The starting design is a 91-residue minibinder that lays a loop and two helices against the strands of the probable U6 snRNA-associated Sm-like protein LSm8 from Dictyostelia.

Target sequence: MAMLESYLKKQVLVLTADGRSIIGTLRGIDQTINVVLEKCHERVYSDEGIEVIPLGVHLIKGDDVAVIGEVDDELDKKLNLKEIIAEPMKPIVH

Starting binder sequence: GKKRLRKPFYVVFVPGDPDGLIDQLIEFAEYILEVLEEGDLSEEEIEKYKRKLRGVVNAGKYDFSWLLDKLSPEKLKELEEIIEEIEKELQ

Folding the sequences together gives this model.
């Protein structure tokens, strides 16, 4: 009954079905997992580090949700996003 | 037909079930790997699925890194193995 609702106003990470990482405060979620995030941003990982793209209020349709998990805000803040460099996995451009 | 990767009814929020959250990530990765293994995809489609796999790697390595020491040893090993398999696929 309250399992999904107990995470309202919590910081969550959503991995979308197309591989995007979107972090924000859970404002709403319904039974088909349509998700409204507020104060959210996207993390874009690259060989040069992590780019943070502010999105503000963002709707993610349930079809686009692969994973939702709560983020520990204090531990997440300890991540120095600018110093995290994703290991190159042989980025091939043709 | 083919399974759709978009129906994760099994949504898990940490801190109550770190293993369950990682199970969901692994299930997503396994569907993508099965689609790639079955073949018959255009180069454009293959690249799209590889971008999905990169999202899994980023989530497992960075986005959810704070929960790794909360996983059961079995689940941590499963996560490490799926990431290794993904990285071989992305080579």
């Amino acid at each position: 009954m309250a399992m999904l609702e107990s995470y309202l106003k919590k910081q969550v990470l959503v991995l979308t079905a197309d591989g995007r990482s979107i972090i924000g405060t859970l404002r709403g979620i319904d039974q088909t997992i349509n998700v409204v995030l507020e104060k959210c941003h996207e993390r874009v990982y690259s060989d040069e580090g992590i780019e943070v793209i502010p999105l503000g209020v963002h709707l993610i349709k349930g079809d686009d949700v692969a994973v939702i998990g709560e983020v520990d805000d204090e531990l997440d803040k300890k991540l120095n996003l600018k110093e995290i460099i994703a290991e190159p996995m042989k980025p091939i451009v043709h | 037909g083919k399974k759709r990767l978009r129906k994760p009814f099994y949504v898990v929020f940490v801190p109550g079930d770190p293993d369950g959250l990682i199970d969901q990530l692994i299930e997503f990765a396994e569907y993508i790997l099965e689609v790639l293994e079955e073949g018959d995809l255009s180069e454009e489609e293959i690249e799209k699925y590889k971008r999905k796999l990169r999202g899994v790697v980023n989530a497992g390595k960075y986005d959810f890194s704070w929960l790794l020491d909360k996983l059961s040893p079995e689940k941590l090993k499963e996560l490490e193995e799926i990431i290794e398999e993904i990285e071989k696929e992305l080579q």

In the binder's loop, Val11 and Phe13 rest on target Ile68. From its first helix, Leu21 and Leu25 meet target Val67, while Phe28 covers target Leu15, Ala17 and Ala66. Its second helix gathers Asn58, Tyr62 and Asp63 around target Tyr45 and sets Trp66 against target Val71, Asp72 and Leu75.

All structures and outcomes here come from computation, not measurement. Each step mutates the template, meaning the best binder so far.

When Glu27 to Gln is introduced into the template, predicted binding holds steady. Neither side chain makes a lasting target contact from this first-helix position, so its charge appears to matter little. The template keeps Glu27.

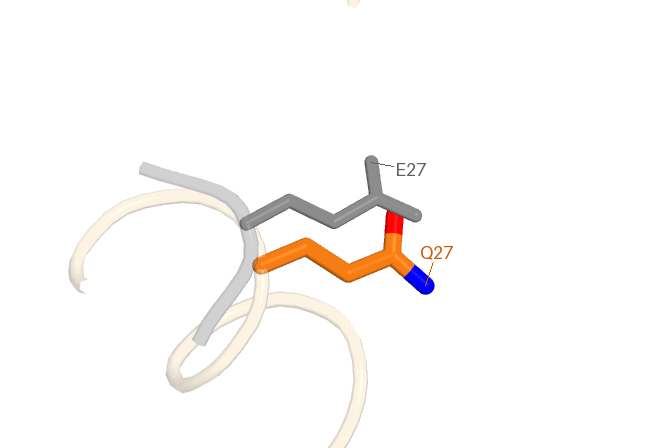
Glu27 to Gln, with the old side chain gray and the new orange; target residues, blue in close-ups, are too distant to appear. The close-ups each come from a single predicted structure, whose polar contacts are dashed; the discussion ignores those that don't recur across predictions.

The variant combining Val12 to Ile, Phe28 to Asn and Glu87 to Trp is predicted to bind far worse and is dropped. Of the original residues, only Phe28 steadily touches the target, and a small polar asparagine would plausibly cover its nonpolar patch poorly. However, the variant cannot be placed reliably on the target, and no single mutation can be blamed.

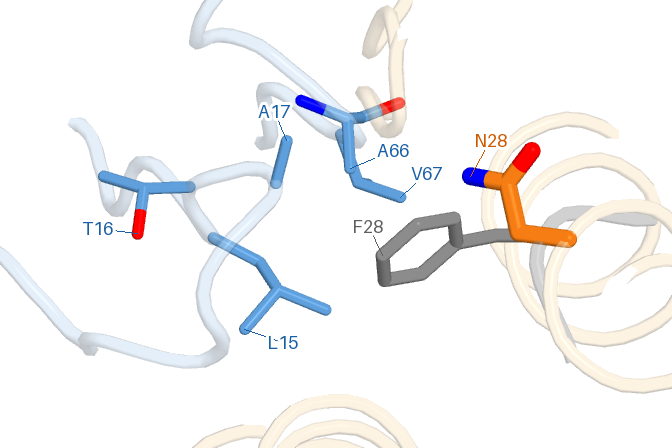
Phe28 to Asn, overlaid on the earlier pose, with target Leu15, Ala17 and Ala66.

As a result of Asn58 to Leu, computed affinity falls sharply. Asn58 lies against target Tyr45, whereas the leucine variant finds no convincing binding arrangement. A compact polar amide may suit this site better than a branched hydrocarbon, and Asn58 stays.

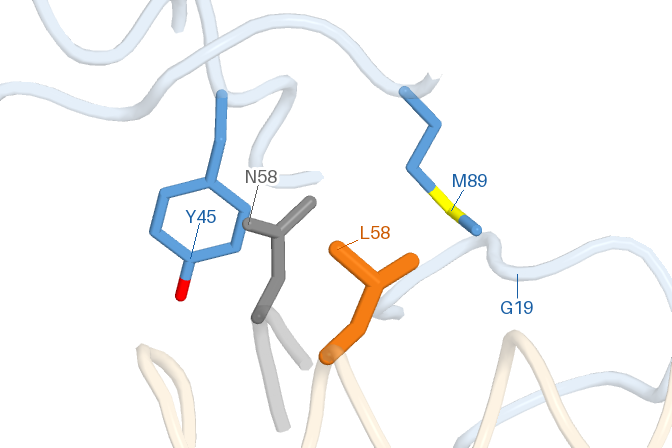
Asn58 to Leu, with target Gly19, Tyr45 and Met89.

In terms of predicted binding, Pro8 to Glu is neither a gain nor a loss. This loop position has no steady target partner with either residue, and the template is unchanged.

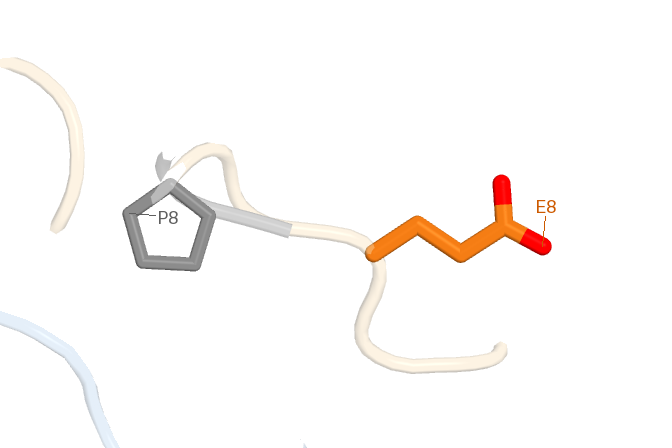
Pro8 to Glu, with the old binder overlaid on the new pose and no target residue nearby.

When Phe28 to Trp is introduced, modelled binding improves. Tryptophan keeps the packing on target Ala17 and Ala66, though not on Leu15. Alanines have very short side chains and probably leave room for the broader ring. Trp28 enters the template.

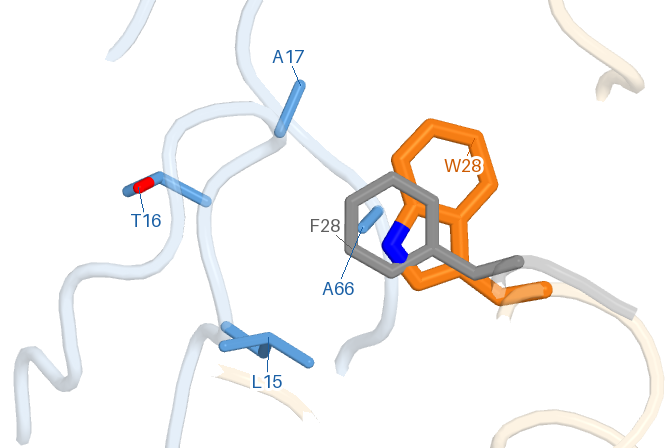
Phe28 to Trp, with target Leu15, Ala17 and Ala66.

The Tyr10 to Pro variant is predicted to bind better and becomes the template. Tyrosine has no persistent contact from this loop position, but proline settles against target Val65. Its ring also restricts the backbone, which may hold the loop in a shape suited to binding.

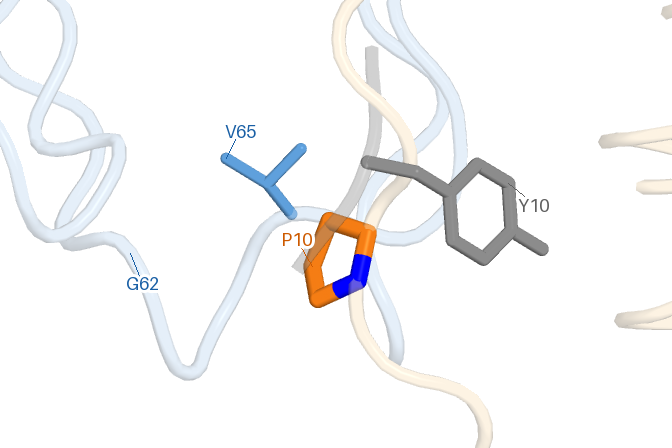
Tyr10 to Pro, with target Gly62 and Val65.

With binder Asp63 mutated to Pro, expected affinity drops steeply. The aspartate packs against target Leu13 and Tyr45, hydrogen-bonds to target Ser21 and Tyr45, and forms a salt bridge with target Arg43. Proline cannot supply those polar bonds and may distort the second helix, either of which could explain why no reliable complex emerges. The aspartate is retained.

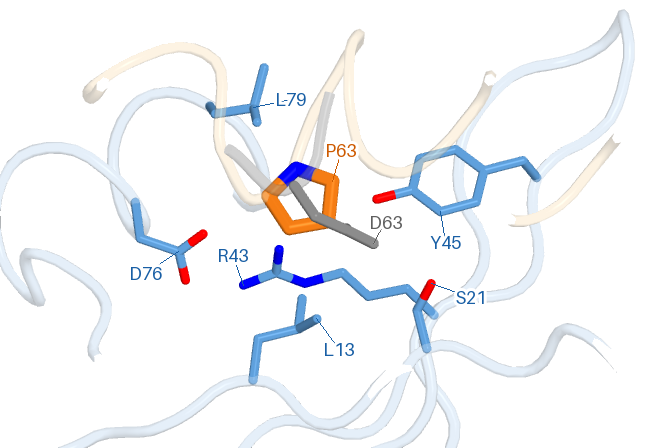
Binder Asp63 to Pro, overlaid on the earlier pose, with target Leu13, Ser21, Arg43 and Tyr45.

For computed binding, Val14 to Pro is about level with the template, which keeps valine. In the loop, valine grazes target Tyr7, and proline only brushes target Met3 and Tyr7. Binder Phe9 gains contact with target Ile33 while binder Phe13 loses target Leu4 and Ile68, shifts that may cancel.

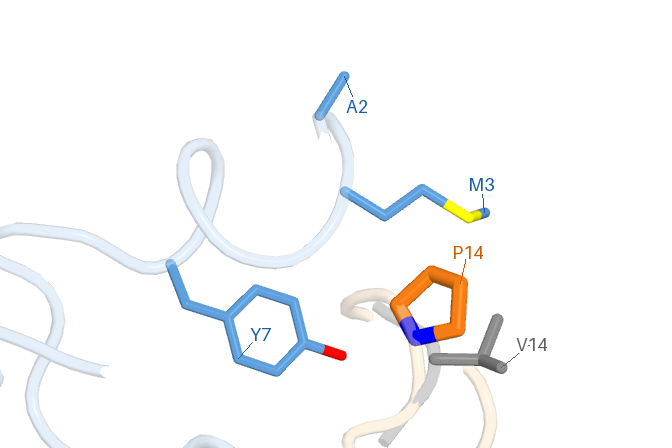
Val14 to Pro, with target Ala2, Met3 and Tyr7.

When Val14 to Pro, Ile32 to Val and Ser65 to Ala are introduced together, predicted binding improves. Pro14 now rests on target Met3. Binder position 32 still has no steady partner, and position 65 still only skims target Leu79. Elsewhere, binder Pro10, Val12 and Trp66 gain contacts with target Ile33, Tyr7 and Asp76, respectively, while binder Phe13 sheds packing. Since Pro14 alone is neutral, one or both helix mutations presumably contribute, perhaps by adjusting how the binder sits. All three are carried forward.

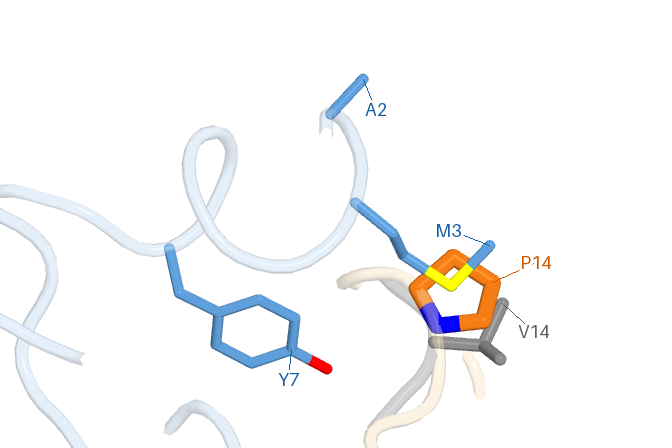
Val14 to Pro within the triple variant, with target Ala2, Met3 and Tyr7.

The Pro15 to Arg variant binds better in the model and is kept. The loop proline lies against target Tyr7, Lys10 and Glu70. Arginine instead packs along target Glu70 and Asp72, making both a salt bridge and a backbone hydrogen bond to Glu70. The gain plausibly has two sources: a positive charge facing an acidic patch, and a backbone NH that proline lacks.

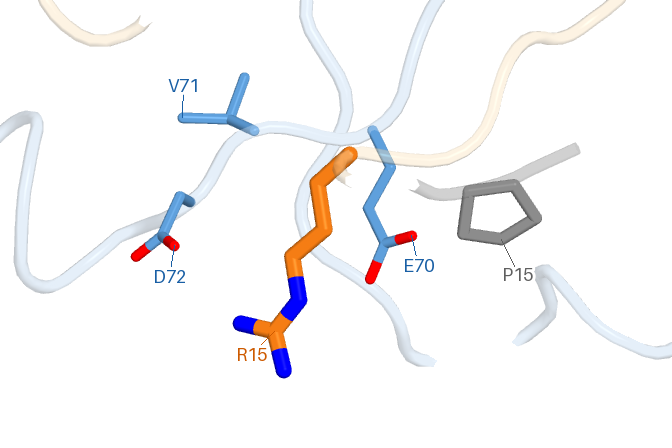
Pro15 to Arg, with the old binder overlaid on the new pose, beside target Glu70, Val71 and Asp72.

As a result of Arg15 to Glu, predicted affinity decreases. The backbone hydrogen bond survives, but the salt bridge gives way to a negative charge close to target Glu70 and Asp72. This suggests that side-chain charge matters here in its own right. Arg15 stays.

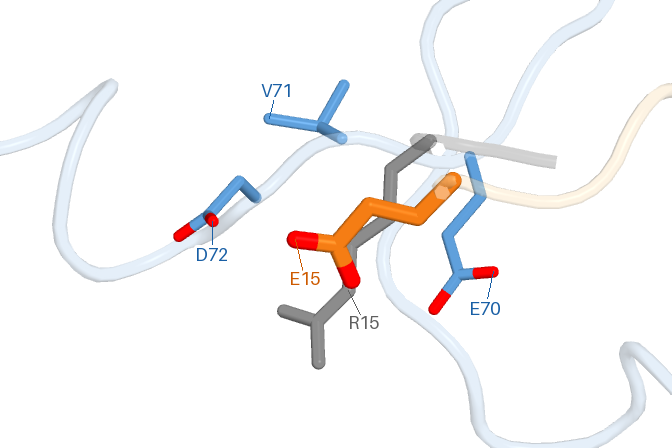
Arg15 to Glu, with target Glu70, Val71 and Asp72.

In terms of modelled binding, Tyr62 to Gln is a large setback. Glutamine still meets target Tyr45 and also reaches target Ile84, while binder Phe9 loses target Thr32. These contacts hardly explain so large a loss, although a flexible amide may replace an aromatic face poorly. The template retains Tyr62.

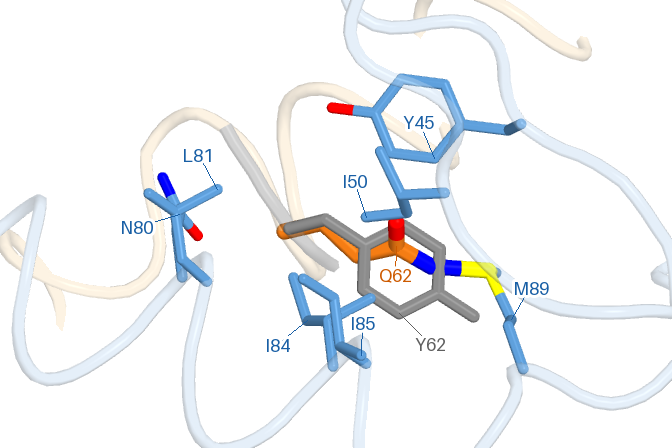
Tyr62 to Gln, with target residues including Tyr45 and Ile84.

When Lys52 to Phe, Asn58 to Phe and Leu76 to Met are introduced together, predicted binding declines severely. Phe52 trades lysine's hydrogen bond to the backbone of target Ala17 for packing on target Leu15, Ala17 and Ala66. It may compete with binder Trp28, which leaves Ala17 and hydrogen-bonds to the Ala66 backbone. Phe58 still touches target Tyr45, and binder position 76 has no steady contact before or after. The individual effects cannot be separated, and none of the mutations is kept.

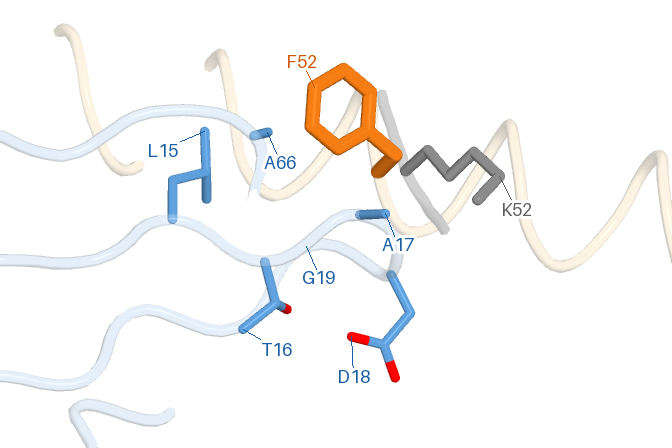
Lys52 to Phe, with target Leu15, Ala17, Asp18 and Ala66.

The Glu87 to Trp variant is expected to bind far worse and is discarded. Glu87, in the third helix, has no stable target contact, and the variant's placement is uncertain, so contacts offer no explanation. This mutation also accompanies Phe28 to Asn in the earlier triple variant, a further reason not to pin that loss on asparagine.

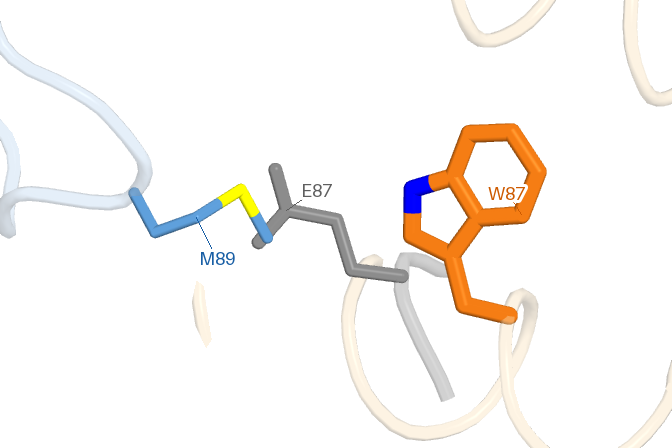
Glu87 to Trp, overlaid on the earlier pose, with target Met89.

Following Lys7 to Phe, computed affinity decreases. The loop lysine hydrogen-bonds to the backbone of target Asp63. A phenyl ring cannot donate such a bond and finds no lasting contact in exchange, which likely accounts for the loss. Lys7 remains.

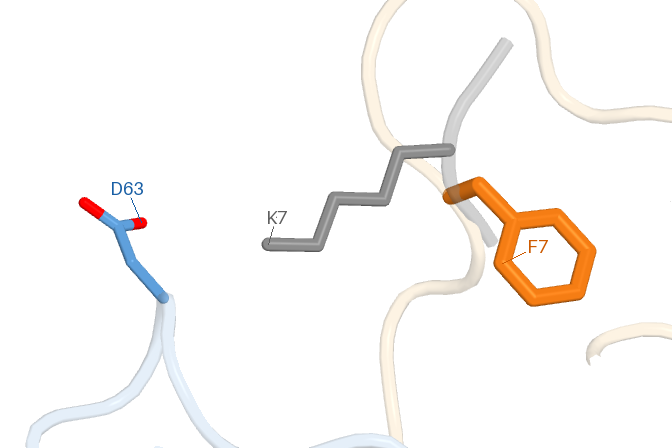
Lys7 to Phe, with target Asp63.

For predicted binding, Trp66 to Lys is a step backward. Tryptophan spreads across target Val71, Asp72, Leu75 and Asp76, whereas lysine touches only Asp72. Even near acidic residues, a positive charge apparently cannot make up for the broad ring, so Trp66 is retained.

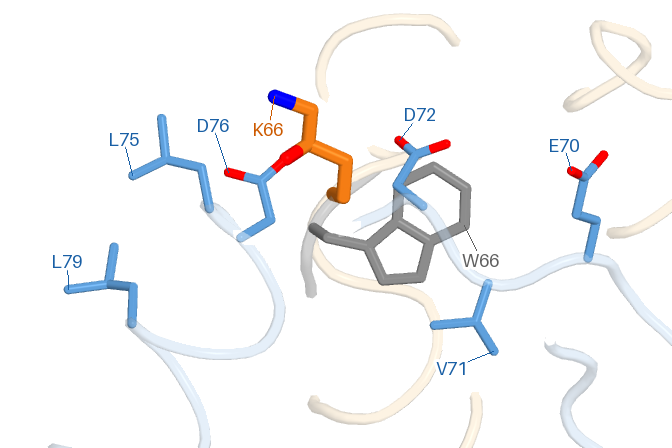
Trp66 to Lys, with target Val71, Asp72, Leu75 and Asp76.

When Tyr62 to Phe is introduced, modelled binding declines. The ring still rests on target Tyr45, but binder Phe9 and Phe64 lose target Thr32 and Val67, respectively. The loss is milder than with glutamine, suggesting that ring and hydroxyl both contribute, although the hydroxyl shows no hydrogen bond to the target. Tyr62 stays.

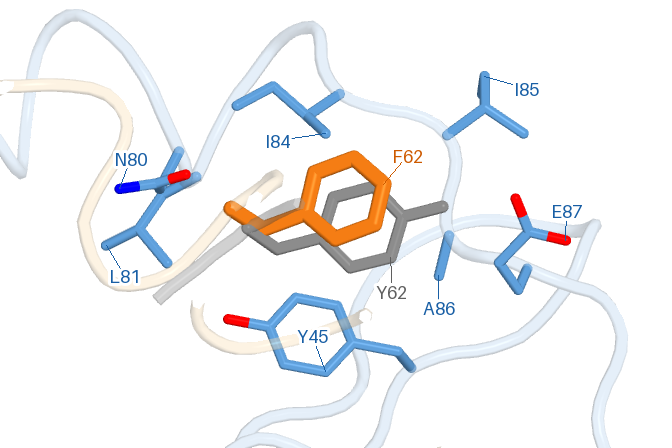
Tyr62 to Phe, with target residues including Tyr45, Leu81 and Ile84.

The best design overall carries Tyr10 to Pro, Val14 to Pro, Pro15 to Arg, Phe28 to Trp, Ile32 to Val and Ser65 to Ala. It is predicted to bind far better than the starting design, and its interface is modelled with confidence.

Final binder sequence: GKKRLRKPFPVVFPRGDPDGLIDQLIEWAEYVLEVLEEGDLSEEEIEKYKRKLRGVVNAGKYDFAWLLDKLSPEKLKELEEIIEEIEKELQ

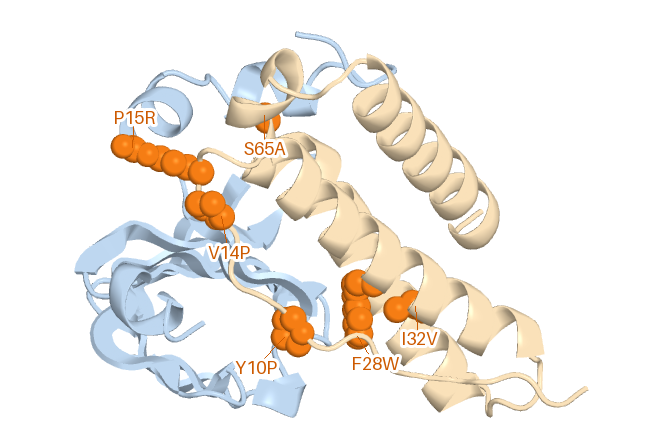
The final complex, with the target pale blue, the binder pale orange and the side chains that differ from the start as orange spheres.

Against this target, the predictions favor a binder loop with proline at position 10 against target Ile33 and Val65, a hydrogen-bonding lysine at 7, and a positive side chain at 15 beside target Glu70 and Asp72. In that loop, Phe13 pairs its backbone with those of target Ile68 and Glu70, and Pro14 is favored in company with Val32 and Ala65. On the first helix, they favor tryptophan at 28 over target Ala17 and Ala66, with the binder's leucines resting on target Val67 and Gly69.

On the second helix, they favor keeping Asn58 and Tyr62 against target Tyr45, an aspartate at 63 bonded to target Ser21, Arg43 and Tyr45, and a broad aromatic ring at 66. They disfavor negative charge at binder position 15, phenylalanine at 7, leucine at 58, proline at 63 and trimming the aromatic side chains at 62 or 66. Tryptophan at 87 is also disfavored, even though that position has no steady contact with the target.